Q: How does a small protein grip a surface where patches of hydrocarbon lie among acidic and basic side chains? That is the problem posed by this site on the urease accessory protein UreE from Derxia.

The target: MLQVRTVSSSPAPADGLRRLRLPFDARQRSRLAATLADGTAVALALPRGTVLHDGDQLVASTGEHLLVEAEAEPVMRVTALSPYLLMRALYHLANRHVAVQIAEDHLLIERDPVLARMLAGLGAEVVADEAPFDPETGAYAHSHGADAHGHHHHADEFDPVSASVGEQLSIEAHARRARGEA

The starting minibinder: QFNAPYLSYPQLYRVYIRVLYRRYYRAAAAAGDAGAAPNYVFEDDEDDDDENLTPEEEDEVIRVYYLRNRRQ

Modelled complex:
Amino acid sequence: MLQVRTVSSSPAPADGLRRLRLPFDARQRSRLAATLADGTAVALALPRGTVLHDGDQLVASTGEHLLVEAEAEPVMRVTALSPYLLMRALYHLANRHVAVQIAEDHLLIERDPVLARMLAGLGAEVVADEAPFDPETGAYAHSHGADAHGHHHHADEFDPVSASVGEQLSIEAHARRARGEA
Amino acid sequence: QFNAPYLSYPQLYRVYIRVLYRRYYRAAAAAGDAGAAPNYVFEDDEDDDDENLTPEEEDEVIRVYYLRNRRQ
Repeated sequence: MLQVRTVSSSPAPADGLRRLRLPFDARQRSRLAATLADGTAVALALPRGTVLHDGDQLVASTGEHLLVEAEAEPVMRVTALSPYLLMRALYHLANRHVAVQIAEDHLLIERDPVLARMLAGLGAEVVADEAPFDPETGAYAHSHGADAHGHHHHADEFDPVSASVGEQLSIEAHARRARGEA
Repeated sequence: QFNAPYLSYPQLYRVYIRVLYRRYYRAAAAAGDAGAAPNYVFEDDEDDDDENLTPEEEDEVIRVYYLRNRRQ
């Protein structure tokens, strides 16, 4: 049995690593017993609050790195006729603290008939799917776990929808001037 | 007894989803779906406090979740 207590901060090349395939609910847990495809038993005892993402590497007590893969599972695929509608769907899901995987032209969420009805009411299309589910761990474009020590972004802690739009436009205008764009 | 009405919406959502997926996988296993058995087992600790809900408590979670979402 392999014992795993850490997620690697120095990933090895992924070629040849044994894979630990887990659905999202399992990847949110700090403690579980799992089995690799070859029948090898693995015991995970990770720090509380650790969420494993597709592509993370675990370090076993033997020194071996294991590659985490998101296993296909029941999900709902959310699409919309316009990016505007899809952004609105995302806003309402995020406002409910729903785990959402964001892609360029769709969202994935866990199957939820209540939210499916809400999304349809916004004009989105919701279809059942089976796919790897690896949702965002907080605000996109940020690494919140690492930020707890090095760079405290006050999580722009007031909900930043209106403020962040104003700030973002100002940041882009400033960056353009810095680059010499007139 | 488990008190669904006192959960915050994010807590309630997580419990609701776990109830639905446990029911989904139980139904698949009862139908003989060979792909239904997971390759993992959770260790008992604080991370799975909602794993021991009675069927009545599960129904209450579902009802409370539905009611909270009827408003929007």

A: It has to cover those patches while giving nearby charges and backbone groups suitable partners. Here, the binder's two helices and connecting loop all meet the target. Every structure and binding change discussed is a computer prediction, with no laboratory measurement behind it. Each mutant is compared with the parent, the best design so far.

Q: Would Y25H+E43D make the binder better? Its Y25 rests on target P74, and its E43 lies against target R31 and L32, with a backbone hydrogen bond to R31.

A: Probably not; it looks worse. The binder shifts, H25 leaves P74, and D43 trades the backbone bond for a salt bridge to R31. Binder Y21 also loses packing, so the new charge pair may not repay the disruption.

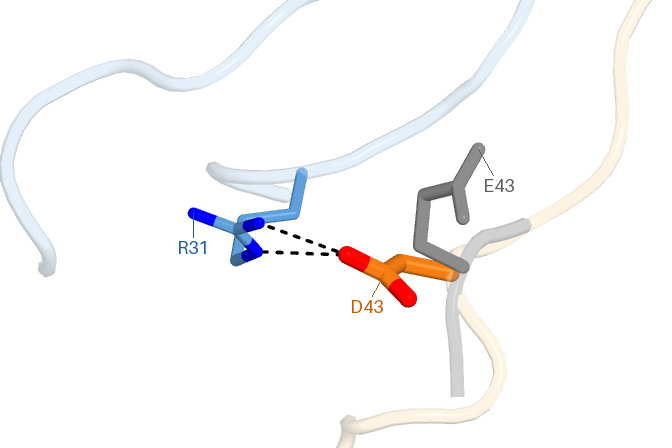
E43D beside target R31, with the old side chain gray, the new one orange and target residues blue. Throughout, dashed lines are the polar contacts of just the one model drawn; only those that persist from model to model count as bonds in the text.

Q: Say we engineer Y9H+Y16D+D45F. Y9 lies on target R96, Y16 packs and hydrogen-bonds with target D112, and D45 has no steady partner. Gain, loss or no real change?

A: A large predicted loss, with no reliable placement on the target. Putting an acid near D112 could cause repulsion.

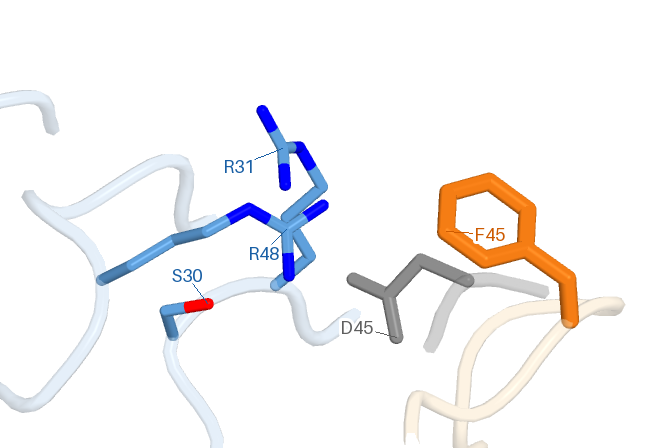
D45F with target S30, R31 and R48.

Q: Does P10T+Y21D outperform the parent? P10 touches target H97. Y21 packs against target P74 and E110 and hydrogen-bonds to the backbone of P74 and R111.

A: No, it is predicted to underperform badly, and its position is uncertain. Aspartate lacks tyrosine's reach and may be unwelcome beside E110.

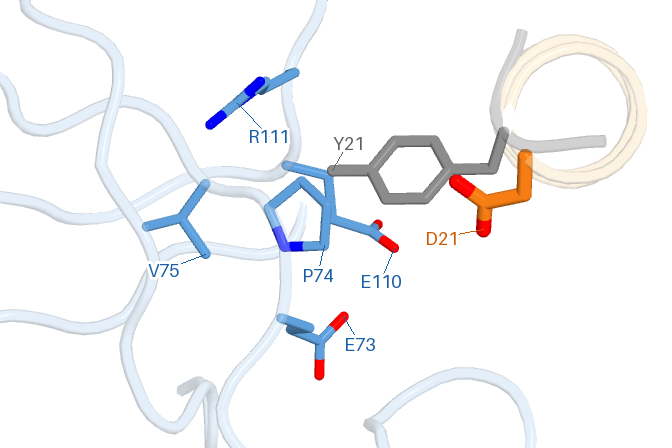
Y21D with target E73, P74, E110 and R111.

Q: Would F42G+D47Q+E51A help? F42 covers target D25, A26 and R29, D47 has no lasting contact, and E51 pairs with R29 while sitting near the like charge of D25.

A: Probably not; it looks worse. Q47 hydrogen-bonds to R29, but the salt bridge goes, G42 only grazes the surface, and the shifted binder loses bonds to target T35. Glycine may also leave the loop too flexible.

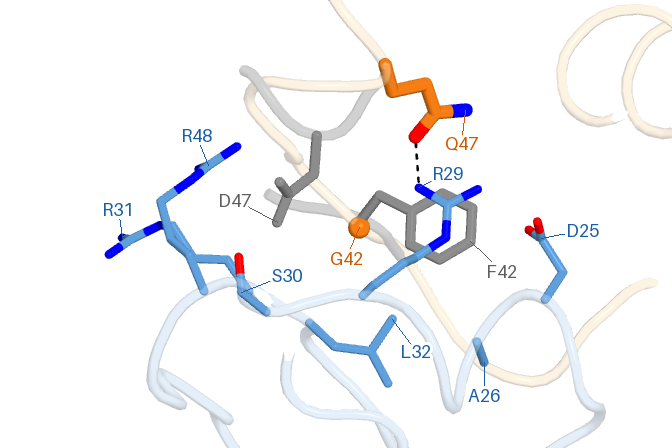
F42G and D47Q with target D25, A26, R29 and R31.

Q: Suppose we make P10V+R18F+Y21F. Besides changing the contacts with target H97 and P74, this replaces R18, which pairs with target D25 but lies near positive R29. Gain or loss?

A: A large predicted loss, with no dependable binding arrangement. The phenylalanines can supply neither the salt bridge nor tyrosine's hydrogen bonds, which may be the cause.

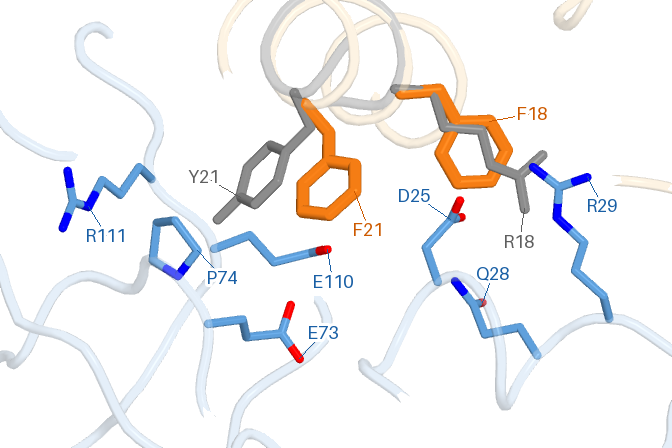
Y21F and R18F with target D25, R29, P74 and E110.

Q: Does Y13F+Y16L+E43D beat the parent? Y13 sits on target V98, Y16 on target D112, and E43 along target R31.

A: No, it is expected to fall far behind. No trustworthy complex emerges, so contacts cannot show which swap matters.

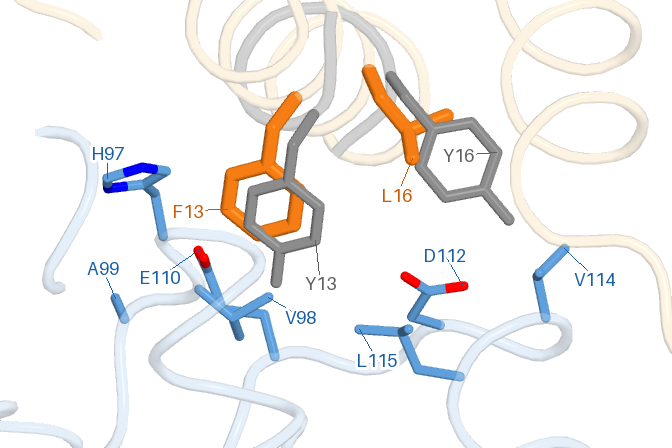
Y13F and Y16L with target V98, D112 and V114.

Q: Would R18H+Y40W be an improvement? R18 has its bridge to target D25, and Y40 nestles among target L22, P23, A26, L32 and A34.

A: Probably not; it looks worse. H18 keeps a hydrogen bond to D25, and W40 touches the same patch, though the binder moves. Losing the charge pair or accommodating a larger ring could explain it.

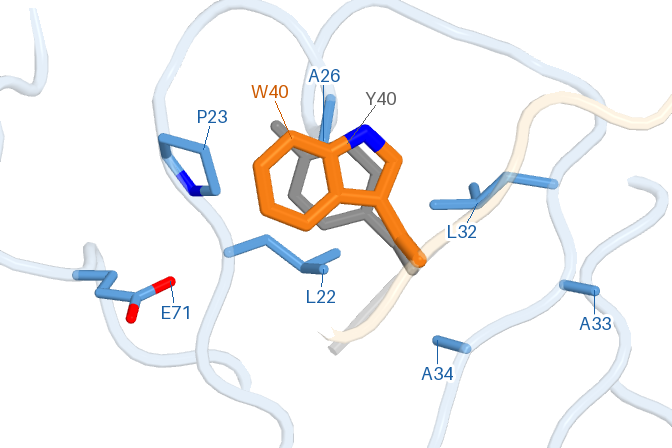
Y40W with target L22, P23, A26, L32 and A34.

Q: Say we introduce L20V+D48S. L20 skims target R111, D112 and P113, and D48 brushes target R29. Gain, loss or neither?

A: No real change is predicted. V20 still skims the surface and S48 has no steady partner. Binder I17 and Y21 gain packing while Y16 loses its hydrogen bond to D112, perhaps an even trade.

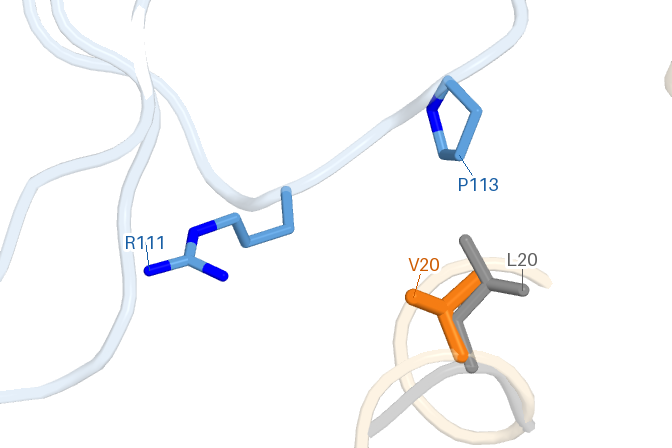
L20V with target R111 and P113.

Q: Does A34P+Y66E outperform the parent? Binder A34 makes no steady contact, and Y66 lightly touches target V114 and R117.

A: Yes, in the prediction, and it becomes the parent. The contacts don't explain why: P34 stays clear, E66 merely grazes V114, and Y16 loses its hydrogen bond to D112. Proline might stiffen the loop, or glutamate suit the positive charge of R117, but no salt bridge appears there.

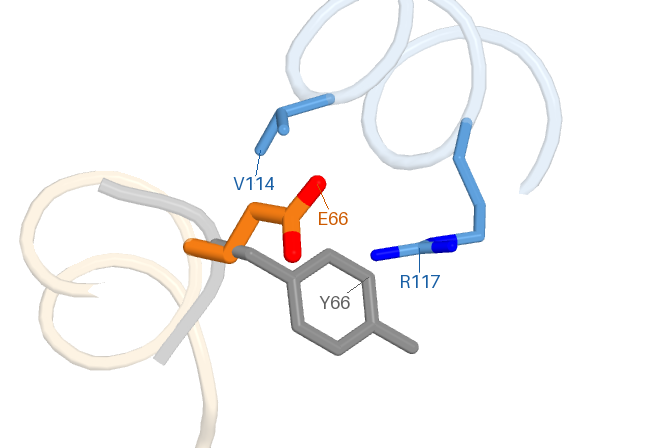
Y66E with target V114 and R117.

Q: Would Y21F+D48F improve on that? Y21 still bonds to the target backbone at P74 and R111, and D48 now pairs with target R29.

A: Probably not; it looks worse. F21 keeps its packing on P74 without the hydrogen bonds, and F48 finds no partner. The binder shifts and its E46 loses a bridge to target R48. The ring alone may be too little at position 21.

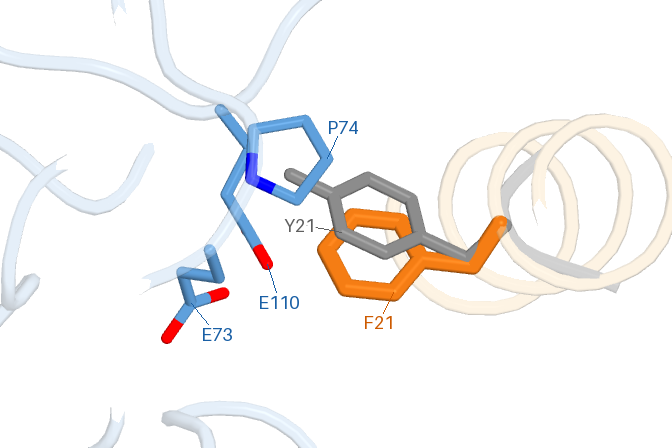
Y21F with target E73, P74 and E110.

Q: Say we make S8T+R18S+N39I. S8 has no steady contact, R18 pairs with target D25, and N39 hydrogen-bonds to the backbone of target R21 and T35. Gain or loss?

A: A predicted loss. T8 stays clear, while S18 and I39 make only glancing contact in a shifted complex. Serine is probably too short, as well as uncharged, to replace arginine here.

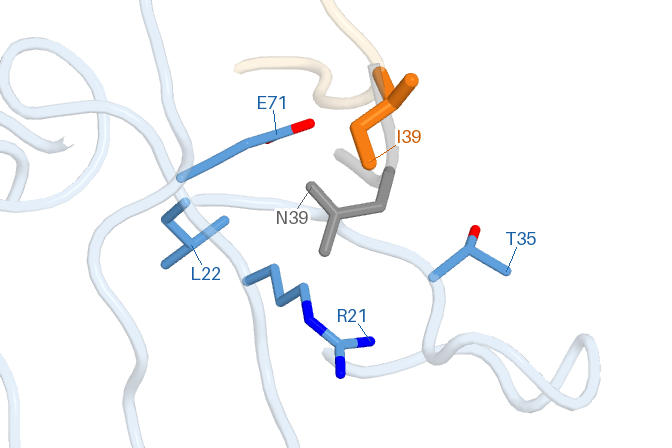
N39I with target R21, T35 and E71.

Q: Does Q11R+R14Y outdo the parent? Q11 grazes target A148, and R14 forms a salt bridge with target E110.

A: No, it is predicted to do far worse. The binder repositions, with R11 unpartnered and Y14 on target Q28. Giving up the charge pair with E110 is a plausible cause.

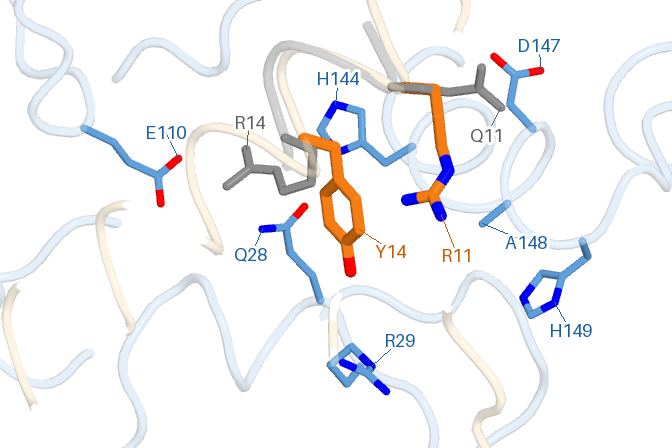
R14Y and Q11R with target Q28, E110 and A148.

Q: Would R14T+R18Y+E66I make it better? The arginines pair with target E110 and D25, and E66 brushes target V114.

A: Probably not; it looks much worse and has no convincing placement. Removing both positive charges may leave those acids poorly matched.

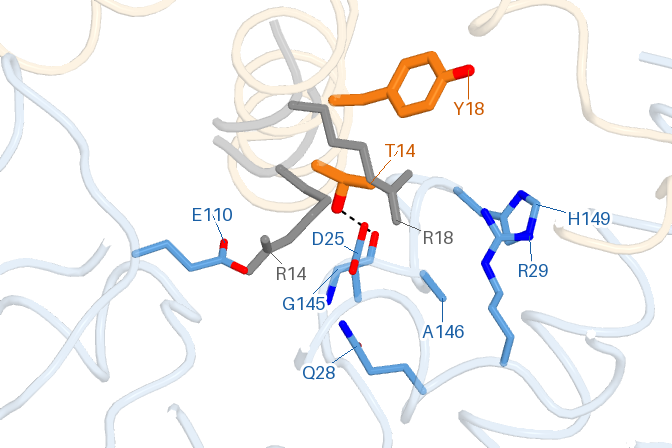
R14T and R18Y with target D25, R29 and E110.

Q: Take Y40H+E51L+E57Q. Y40 covers the patch around target L32, E51 pairs with target R29, and E57 has no steady partner. Gain, loss or no change?

A: A large predicted loss, with the binding position unresolved. A smaller, more polar ring may cover that patch poorly, and leucine cannot pair with R29.

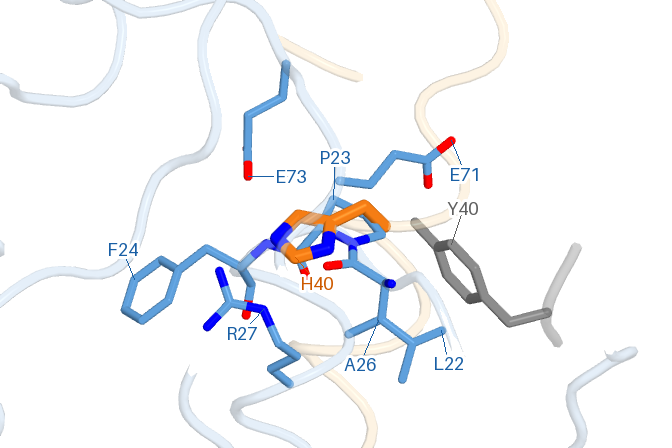
Y40H with target L22, P23 and A26.

Q: Does Y24L+Y40R+F42M outperform the parent? Y24 packs on target P74 and hydrogen-bonds to target E130, while Y40 and F42 flank target A26.

A: No, it is expected to be far weaker and cannot be placed reliably. Arginine seems ill suited to Y40's greasy patch, though two other rings disappear too.

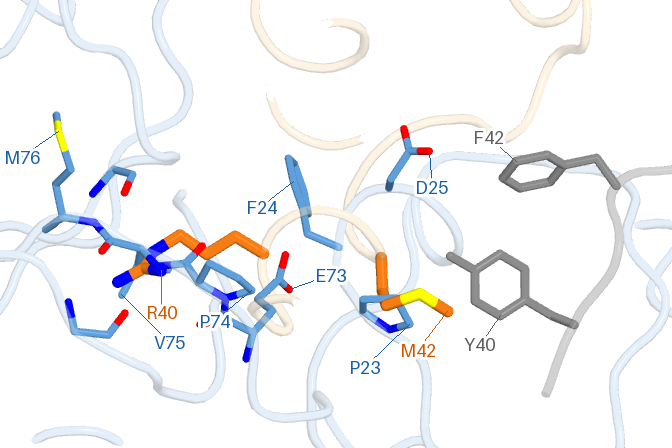
Y40R and F42M with target P23, D25 and P74.

Q: Would Y21R+E43L help? Y21 holds the target around P74, and E43 bonds to the backbone of target R31 while touching L32 and A33.

A: Probably not; it looks unchanged, so the parent stays. In a shifted complex, binder R21 forms a salt bridge with target E73, and L43 keeps the backbone bond while packing on R31, L32 and A33. These contacts may offset the lost tyrosine.

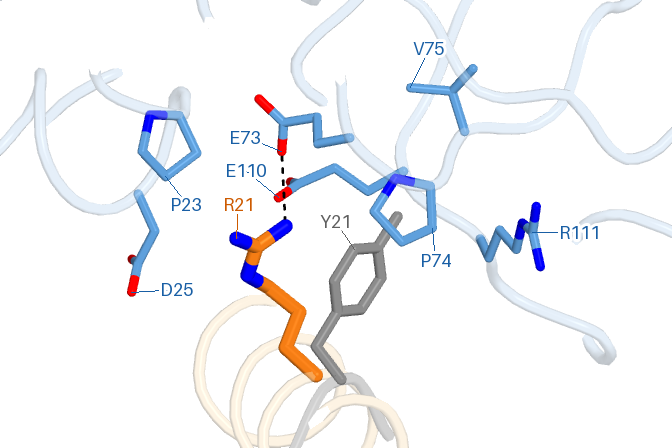
Y21R with target E73, P74 and E110.

Q: Say we engineer Y13H+F42S+D48T. Y13 rests on target V98, F42 on target D25, A26 and R29, and D48 pairs with R29. Gain, loss or no real change?

A: A predicted gain, making this the parent. H13 stays on V98 and adds a hydrogen bond to target D112. S42 hydrogen-bonds to R29, while T48 has no steady contact. Binder Y40 gains a bond to D25, and Y16 and P38 gain packing on target prolines, although N39 loses backbone bonds. The new polar contacts may outweigh the losses, but no single swap can take credit.

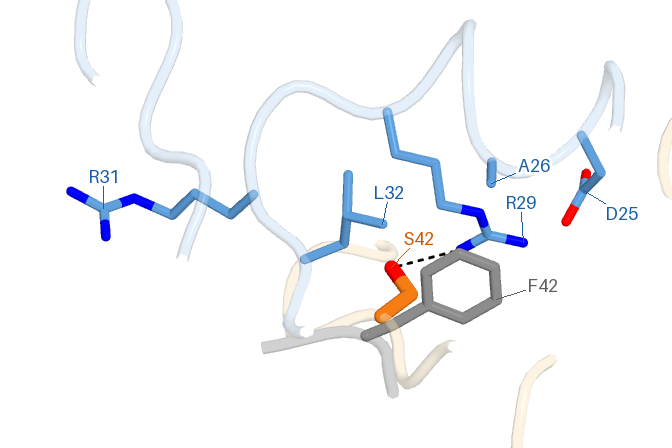
F42S with target D25, A26 and R29.

Q: Does R18W+Y21L+E51W outperform this parent? R18 pairs with target D25, Y21 bonds to the target backbone at P74 and R111, and E51 pairs with target R29.

A: No, it is predicted to be far worse, with no credible docking position. Hydrophobic bulk probably cannot replace those polar partnerships.

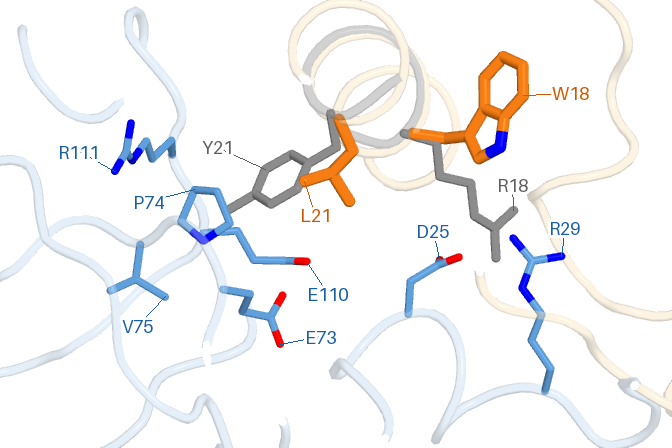
Y21L and R18W with target D25, R29, P74 and E110.

Q: Which design comes out best?

A: The one carrying A34P+Y66E and Y13H+F42S+D48T. Its interface is modelled confidently, and it is predicted to bind better than the start.

Its sequence: QFNAPYLSYPQLHRVYIRVLYRRYYRAAAAAGDPGAAPNYVSEDDEDTDDENLTPEEEDEVIRVYELRNRRQ

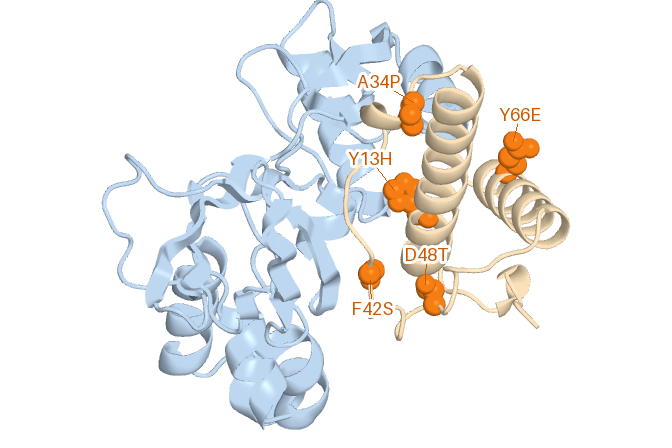
The final complex, with the target pale blue, the binder pale orange and side chains changed from the start as orange spheres.

Q: So what does this target want from a binder?

A: The predictions favor aromatic cover combined with well-placed polar groups, though every mutant combines swaps, so single-position lessons are inferences. On the binder's first helix, they favor tyrosines at 21, 24 and 25 around target P74. Position 21 seems to need length and a polar tip: arginine is tolerated alongside E43L, while mutants with aspartate, leucine or phenylalanine fare worse. They also favor keeping R14 and R18 for target E110 and D25, and a ring at 13 on target V98, with histidine also reaching D112.

In the loop, they favor Y40 on the patch around target L32, backbone bonds from binder 41 and 43 to target A33 and R31, and polar partners such as S42 and E51 for target R29. The acid at binder 48 and Y16's hydrogen bond appear dispensable. The predictions argue against acids facing target D112 or E110, replacing Y40, and trading the first helix's salt bridges for hydrophobic bulk.